# Fitting a helical minibinder to ribosomal protein bL21

How can a helical binder grip a surface that mixes oily side chains, charges and exposed backbone? Burying the oily groups pays, but polar groups that lose their water need new partners. This site on bacterial large ribosomal subunit protein bL21 poses that problem.

The target sequence is: MYAIIKTGGKQYKVEEKDSIFVEKLDAQAGDTVTFDDVILVSDGSSVKVGDPVVKGASVTAKVEKQGKNKKVVTYKYKPKKHSHTKTGHRQPYTKVTIDAIKG

The 79-residue starting binder is: SEYMRMRREFRRLMKELLEAVREGRRRRAEALMERILELALRMEDAYNLTRLIDLVRRFKRGASVRMLASIIEDMIRQQ

Computed backbone of the complex, before any changes:
């Protein structure tokens, strides 16, 4: 059984017991979070597609940690002359482990 | 390879879906869309999966045969 969820403007394919890195959530390690924006659920024999979400579907997960994982290269344009400056940013993330998929 | 077999089946099922849509065979089209969705997920084909989800939504919303066929034809051409 798996689902596609949308959180933080991004989509994730998830199965129970998966660990994934999502856009930062307002939560602490040990918290249980619920994702209600379920775009698709499959039980292996049939597929439900949401419009925009699958009604009654949800995904619960346990928050493992908060962090910043990778630098993101960002172009900064300086119009005073023909130059471009690249600046790296760490992306905030939340690591979660999928507990249950209800669909 | 297994992936190449899945891609050939994907293309074949899409052609069957086009025929079902053109012939107004709604229940067959629904069954085919479910099979094709599962295949796209196994293939981990994010691009085709996104397009299939949109196609299913349009189908459920009553999009015309012409519109559905156009989308399906374009998907077949892009394979």
């Amino acid at each position: 059984m798996y689902a596609i969820i949308k959180t933080g403007g991004k989509q994730y394919k998830v199965e129970e017991k998966d660990s994934i890195f999502v856009e930062k959530l307002d939560a602490q390690a040990g918290d249980t979070v619920t994702f209600d924006d379920v775009i698709l659920v499959s039980d292996g024999s049939s597929v439900k597609v949401g419009d925009p979400v699958v009604k009654g579907a949800s995904v619960t997960a346990k928050v493992e940690k908060q962090g910043k994982n990778k630098k993101v290269v960002t172009y900064k344009y300086k119009p005073k002359k023909h130059s471009h400056t690249k600046t790296g940013h760490r992306q905030p993330y939340t690591k979660v482990t999928i507990d249950a998929i209800k669909g | 390879s297994e992936y190449m077999r899945m891609r050939r089946e994907f293309r074949r099922l899409m052609k069957e879906l086009l025929e079902a849509v053109r012939e107004g065979r709604r229940r067959r089209a629904e069954a085919l869309m479910e099979r094709i969705l599962e295949l796209a997920l196994r293939m981990e084909d994010a691009y085709n999966l996104t397009r299939l989800i949109d196609l299913v939504r349009r189908f459920k919303r009553g999009a015309s045969v012409r519109m559905l066929a156009s989308i399906i034809e374009d998907m077949i051409r892009q394979q």

All structures and outcomes here are computed, not measured. Each trial makes substitutions in the running best binder and is compared with it, and only improvements are carried forward.

## Helix 2

What happens with E to M at position 38 and L to Y at position 41? The pair is predicted to impair binding. Neither this variant nor the start is placed reliably on the target, so contacts cannot say why.

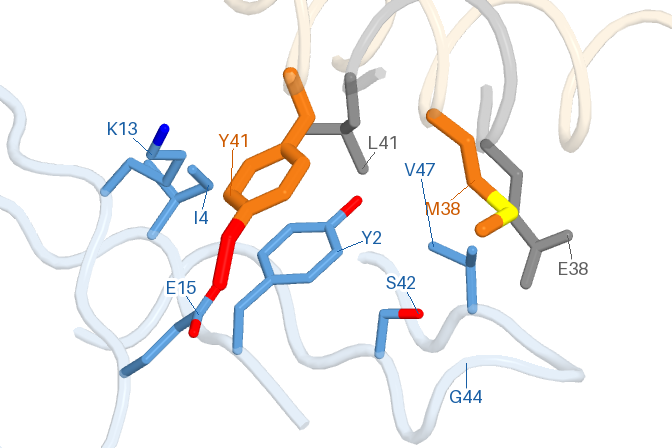
E to M at 38 and L to Y at 41, with old side chains gray, new ones orange, and target residues including Y2, K13 and V47 blue. These views use one predicted model apiece and draw its polar contacts as dashes; some don't hold up in repeat predictions, and the text doesn't count them.

What about E to D at position 34? Predicted affinity rises, and this becomes the running best. The previously uncertain binder now settles with D34 grazing target S45, S46 and V47. The charge is unchanged, so the shorter side chain may fit better.

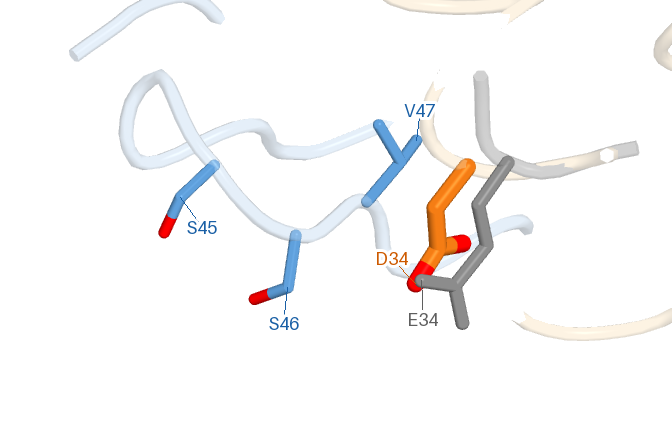
E to D at 34, beside target S45, S46 and V47.

How does D to P at position 34 fare? It gives a poorer predicted binder, with no dependable placement. Proline lacks a backbone NH and may distort the helix where aspartate meets the target.

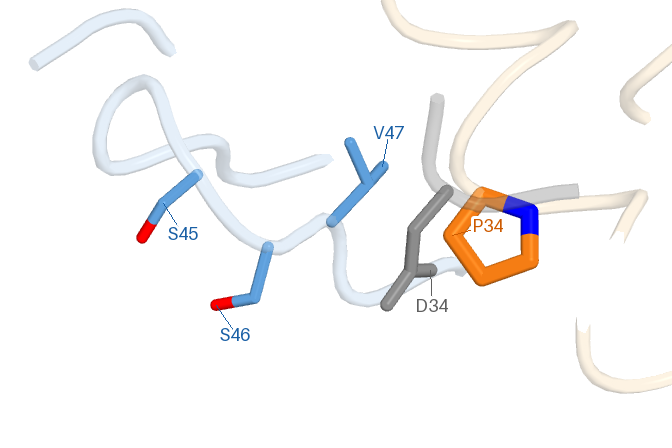
D to P at 34, beside target S45, S46 and V47.

## Helices 2 and 3 along the target's 42–52 stretch

What does R to G at position 61, in helix 3, do? The modelled interaction gets much weaker. R61 forms a salt bridge with target D51, while the variant has no settled position. Glycine removes the charge and may also loosen the helix.

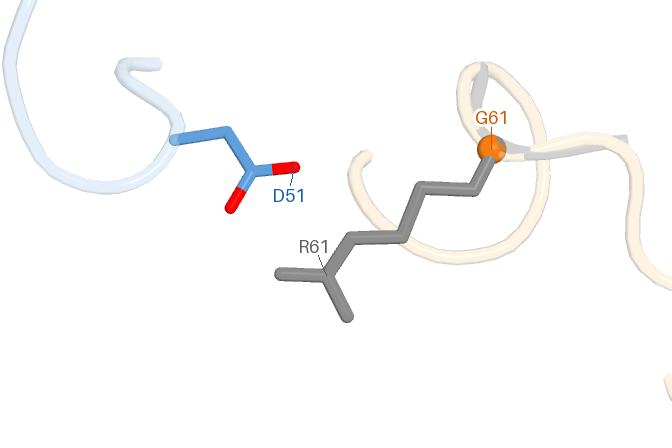
R to G at 61, laid onto the earlier pose near target D51.

Does L to I at position 37, in helix 2, matter? It is computed to be favorable and is kept. Both isomers rest against target V47, but binder D34 now does too. Isoleucine's branching may subtly reseat the helix.

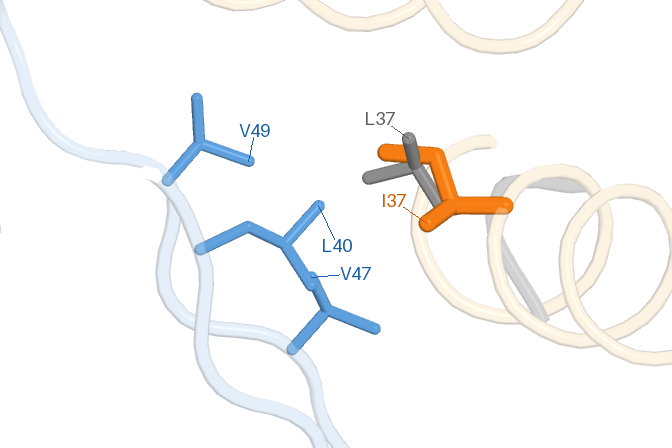
L to I at 37, near target L40, V47 and V49.

What follows from D to T at position 34? Predicted affinity falls sharply. Threonine keeps aspartate's contact with target V47, but binder E38 loses its hydrogen bond to the target G44 backbone, suggesting a disturbance one helical turn away.

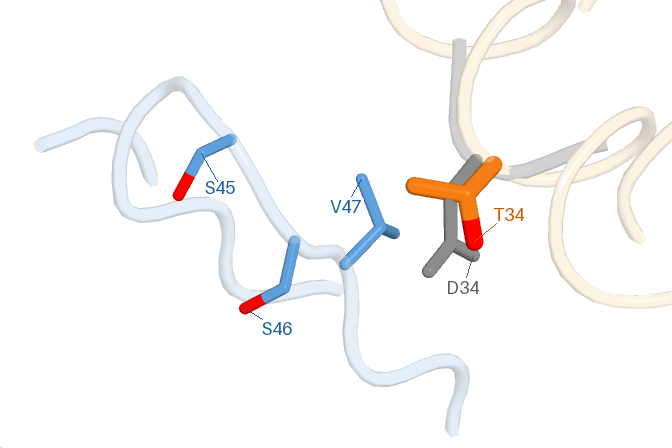
D to T at 34, beside target S45, S46 and V47.

And E to S at position 38? It is predicted to impair binding greatly. E38 hydrogen-bonds to target S42 and the G44 backbone while lying against G44 and V47. Serine is probably too short to do this, and the variant's placement is uncertain.

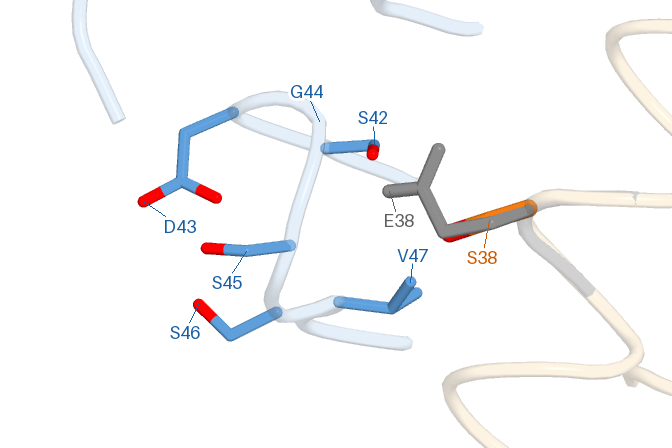
E to S at 38, laid onto the earlier pose near target S42, G44 and V47.

What comes of D to K at position 34? The variant is a far poorer predicted binder. Aspartate's contact with target V47 gives way to an unreliable arrangement, perhaps because of lysine's length, its opposite charge, or both.

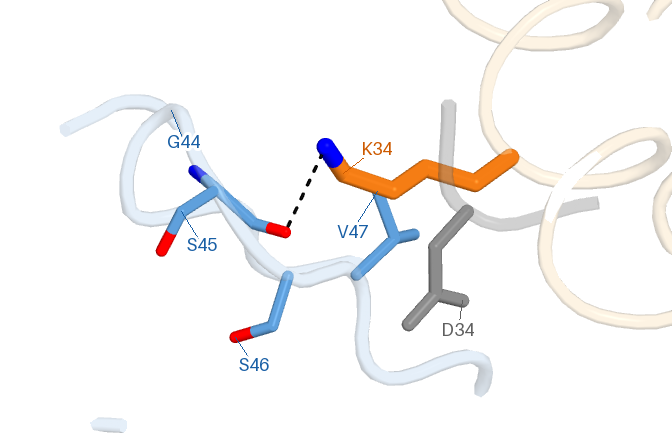
D to K at 34, beside target G44 through V47.

How does V to Y at position 56, in helix 3, turn out? It is computed to be strongly unfavorable. V56 makes a hydrophobic contact with target V49, whereas the variant cannot be placed with confidence. The aromatic ring may need more room than is available.

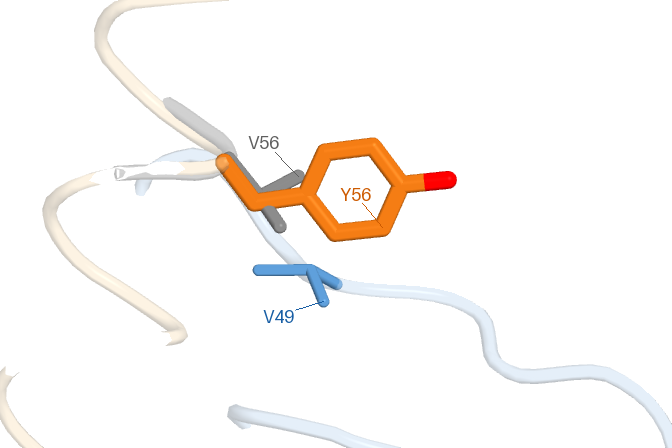
V to Y at 56, laid onto the earlier pose near target V49.

## Helix 2 and the following loop

What if D to G at position 34 accompanies L to Q at position 41? Predicted affinity falls steeply. G34 only grazes target V47, and binder E38 loses its bond to the target G44 backbone. Q41 touches target Y2 as well as K13, but lacks the backbone hydrogen bond that L41 makes to K13. Neither substitution can be blamed alone.

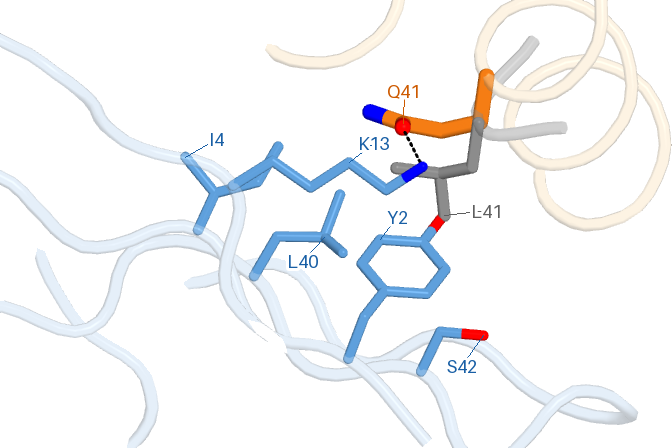
L to Q at 41, near target Y2, I4 and K13.

What does E to D at position 44, in the binder's loop, bring? The modelled interaction gets stronger, and D44 joins the running best. Glutamate hardly meets target K13, but aspartate forms a salt bridge with it. The shorter side chain seems to position the same charge better.

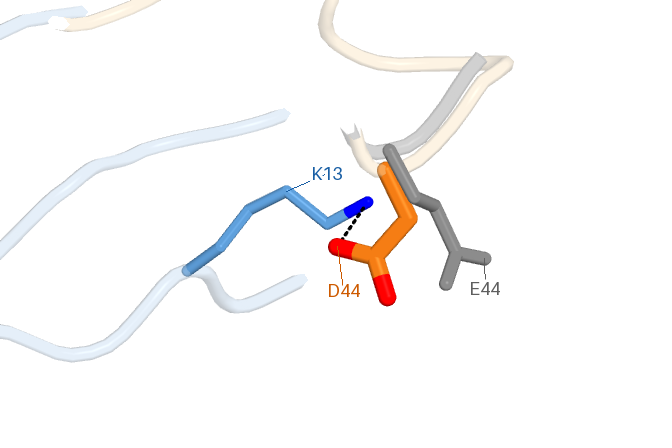
E to D at 44, beside target K13.

How about D to W at position 34? This is predicted to impair binding severely. In the running best, D34 nestles against target S46 and V47 and hydrogen-bonds to the V47 backbone. Tryptophan leaves the placement uncertain, plausibly through crowding.

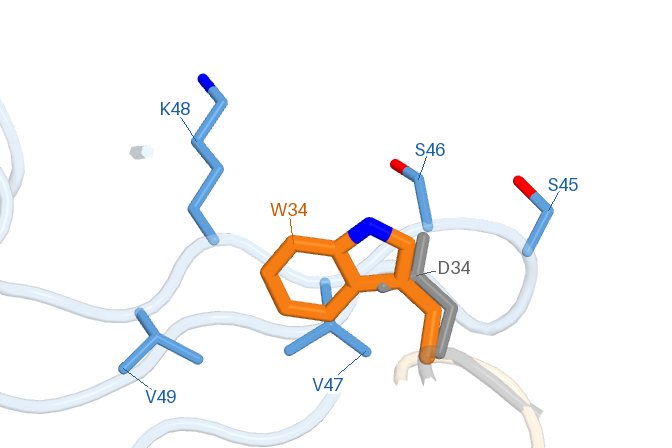
D to W at 34, laid onto the earlier pose near target S45 through V49.

What results from L to R at position 41? The modelled interaction becomes far weaker. L41 lies against target Y2 and K13, with a backbone hydrogen bond to K13, while the variant finds no reliable position. Arginine may be repelled by that lysine.

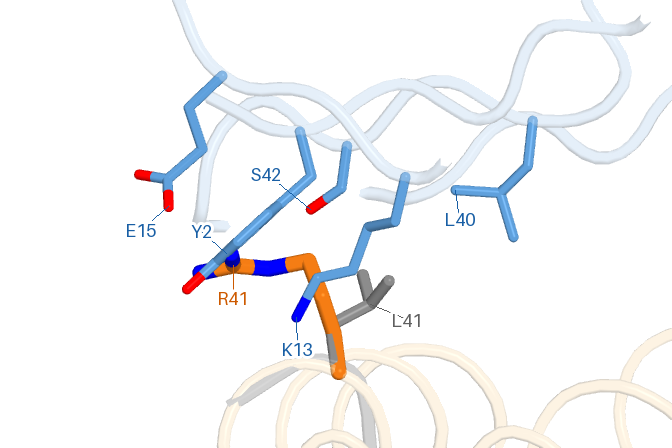
L to R at 41, laid onto the earlier pose near target Y2, K13 and E15.

## Both helices across the target's strands and loops

What is the effect of L to V at position 49, in helix 3? Predicted binding is about the same, so leucine stays. L49 sits against target I4, which the shorter valine scarcely reaches, suggesting that a close fit here contributes little.

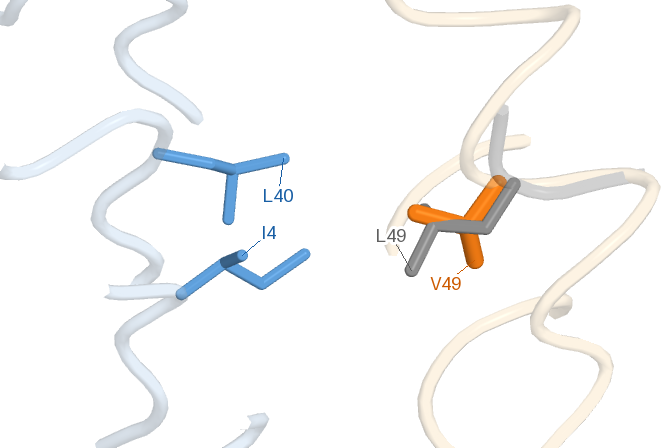
L to V at 49, near target I4 and L40.

How do E to I at position 38 and R to K at position 42, both in helix 2, fare together? They make a better predicted binder, and both are carried forward. I38 gives up glutamate's hydrogen bonds, keeps the contacts with target G44 and V47, and adds S45. It also removes a negative charge close to target D43. K42, like R42, only brushes target Y2. Relief of repulsion is a plausible reason, but neither substitution is tested alone.

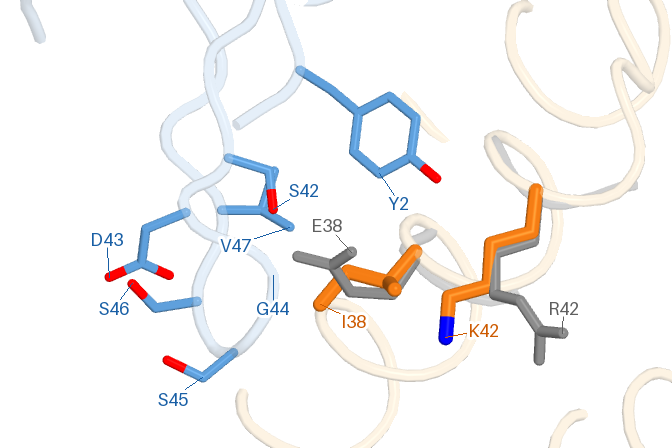
E to I at 38 and R to K at 42, near target Y2, D43, G44, S45 and V47.

What does D to K at position 34 do in this new background? Predicted affinity falls. Lysine still meets target V47 but loses the S46 contact and the hydrogen bond to the V47 backbone. Unlike a carboxylate, its charged amine cannot accept a hydrogen bond, which may matter here.

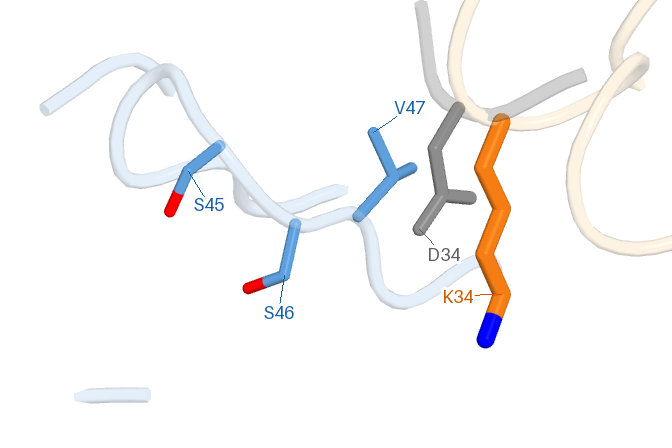
D to K at 34, beside target S45, S46 and V47.

And I to W at position 38? It is computed to be highly unfavorable. Isoleucine fits against target G44, S45 and V47, while the variant has no trustworthy placement. The indole ring is probably too bulky for this spot.

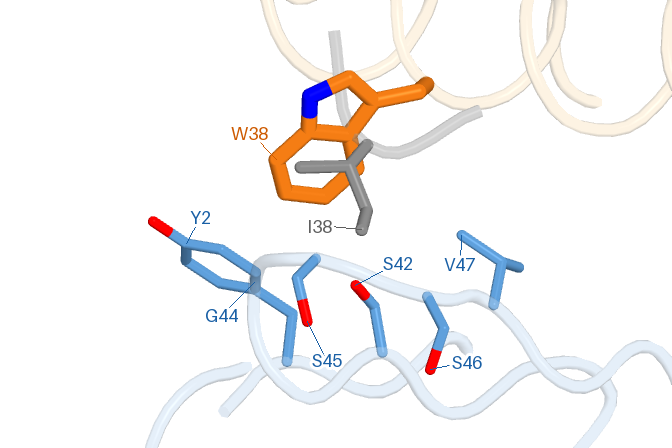
I to W at 38, near target G44, S45 and V47.

## Helix 3 and the target's 50–52 loop

What happens with R to L at position 61? The modelled interaction gets weaker. The salt bridge to target D51 disappears, and leucine finds no consistent partner. Binder I53 and R57 also lose packing against target V49 and D51, respectively, so the bridge may steady this part of the helix.

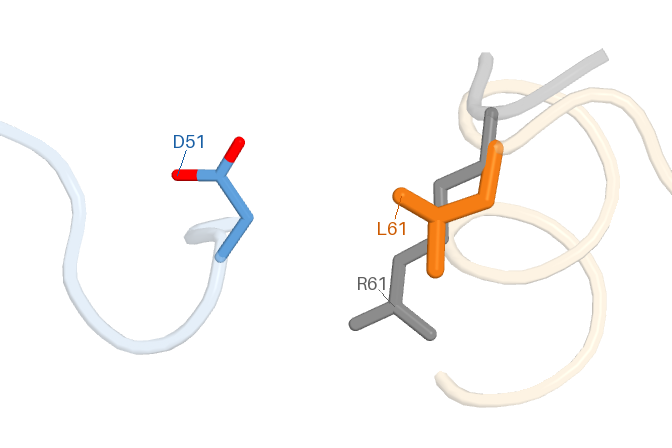
R to L at 61, near target D51.

How does R to M at position 57 compare? It yields a much poorer predicted binder. R57 hydrogen-bonds to the backbone of target G50 and P52 and lies against D51, whereas methionine only skims V49, G50 and D51. Binder D34 loses its target S46 contact and V47 backbone bond, and binder I53 loses target V49. New contacts, from binder I38 to target S46 and binder K60 to the target V49 backbone, apparently do not compensate. Without arginine's hydrogen-bond donors, the binder may shift.

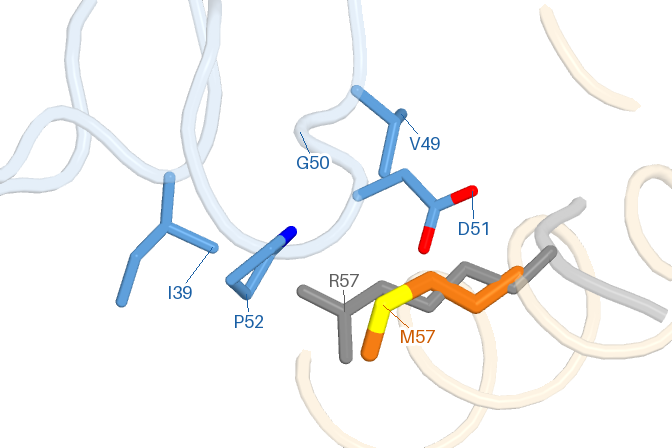
R to M at 57, near target V49, G50, D51 and P52.

## The whole interface

The best design in the series carries D34, I37, I38, K42 and D44. It is a far better predicted binder than the start, and its interface is modelled with confidence.

Its sequence is: SEYMRMRREFRRLMKELLEAVREGRRRRAEALMDRIIILALKMDDAYNLTRLIDLVRRFKRGASVRMLASIIEDMIRQQ

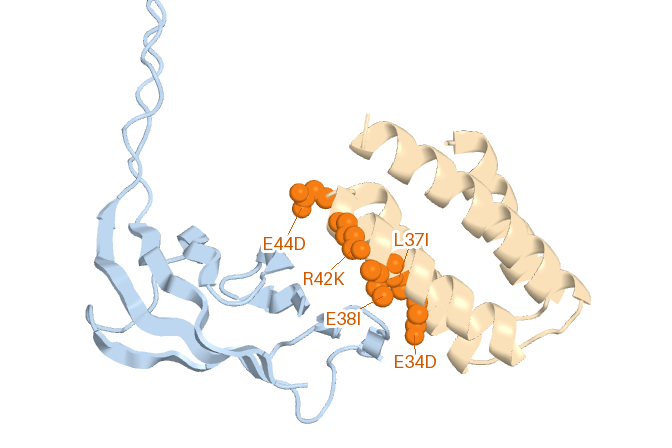
The final complex, with the target pale blue, the binder pale orange, and side chains that differ from the start as orange spheres.

What does this target want from a binder? On helix 2, the predictions favor compact side chains around target G44 to V47. Aspartate at binder position 34 outranks every alternative tried, and isoleucine outranks leucine at 37. Isoleucine also appears to suit 38, though it is tested only alongside K42. Around target K13, the predictions favor leucine at binder position 41, which also meets target Y2, and a salt-bridging aspartate at 44.

On helix 3, the favored design sets hydrophobic I53 and V56 against target V49, although position 53 is never varied. Arginines at 57 and 61 supply hydrogen bonds to the target's loop backbone and a salt bridge to its D51. Binder position 49 accepts either leucine or valine.

The predictions argue against large aromatic rings at binder positions 34, 38 and 56, proline, threonine or lysine at 34, serine at 38, arginine at 41, and giving up either arginine at 57 or 61.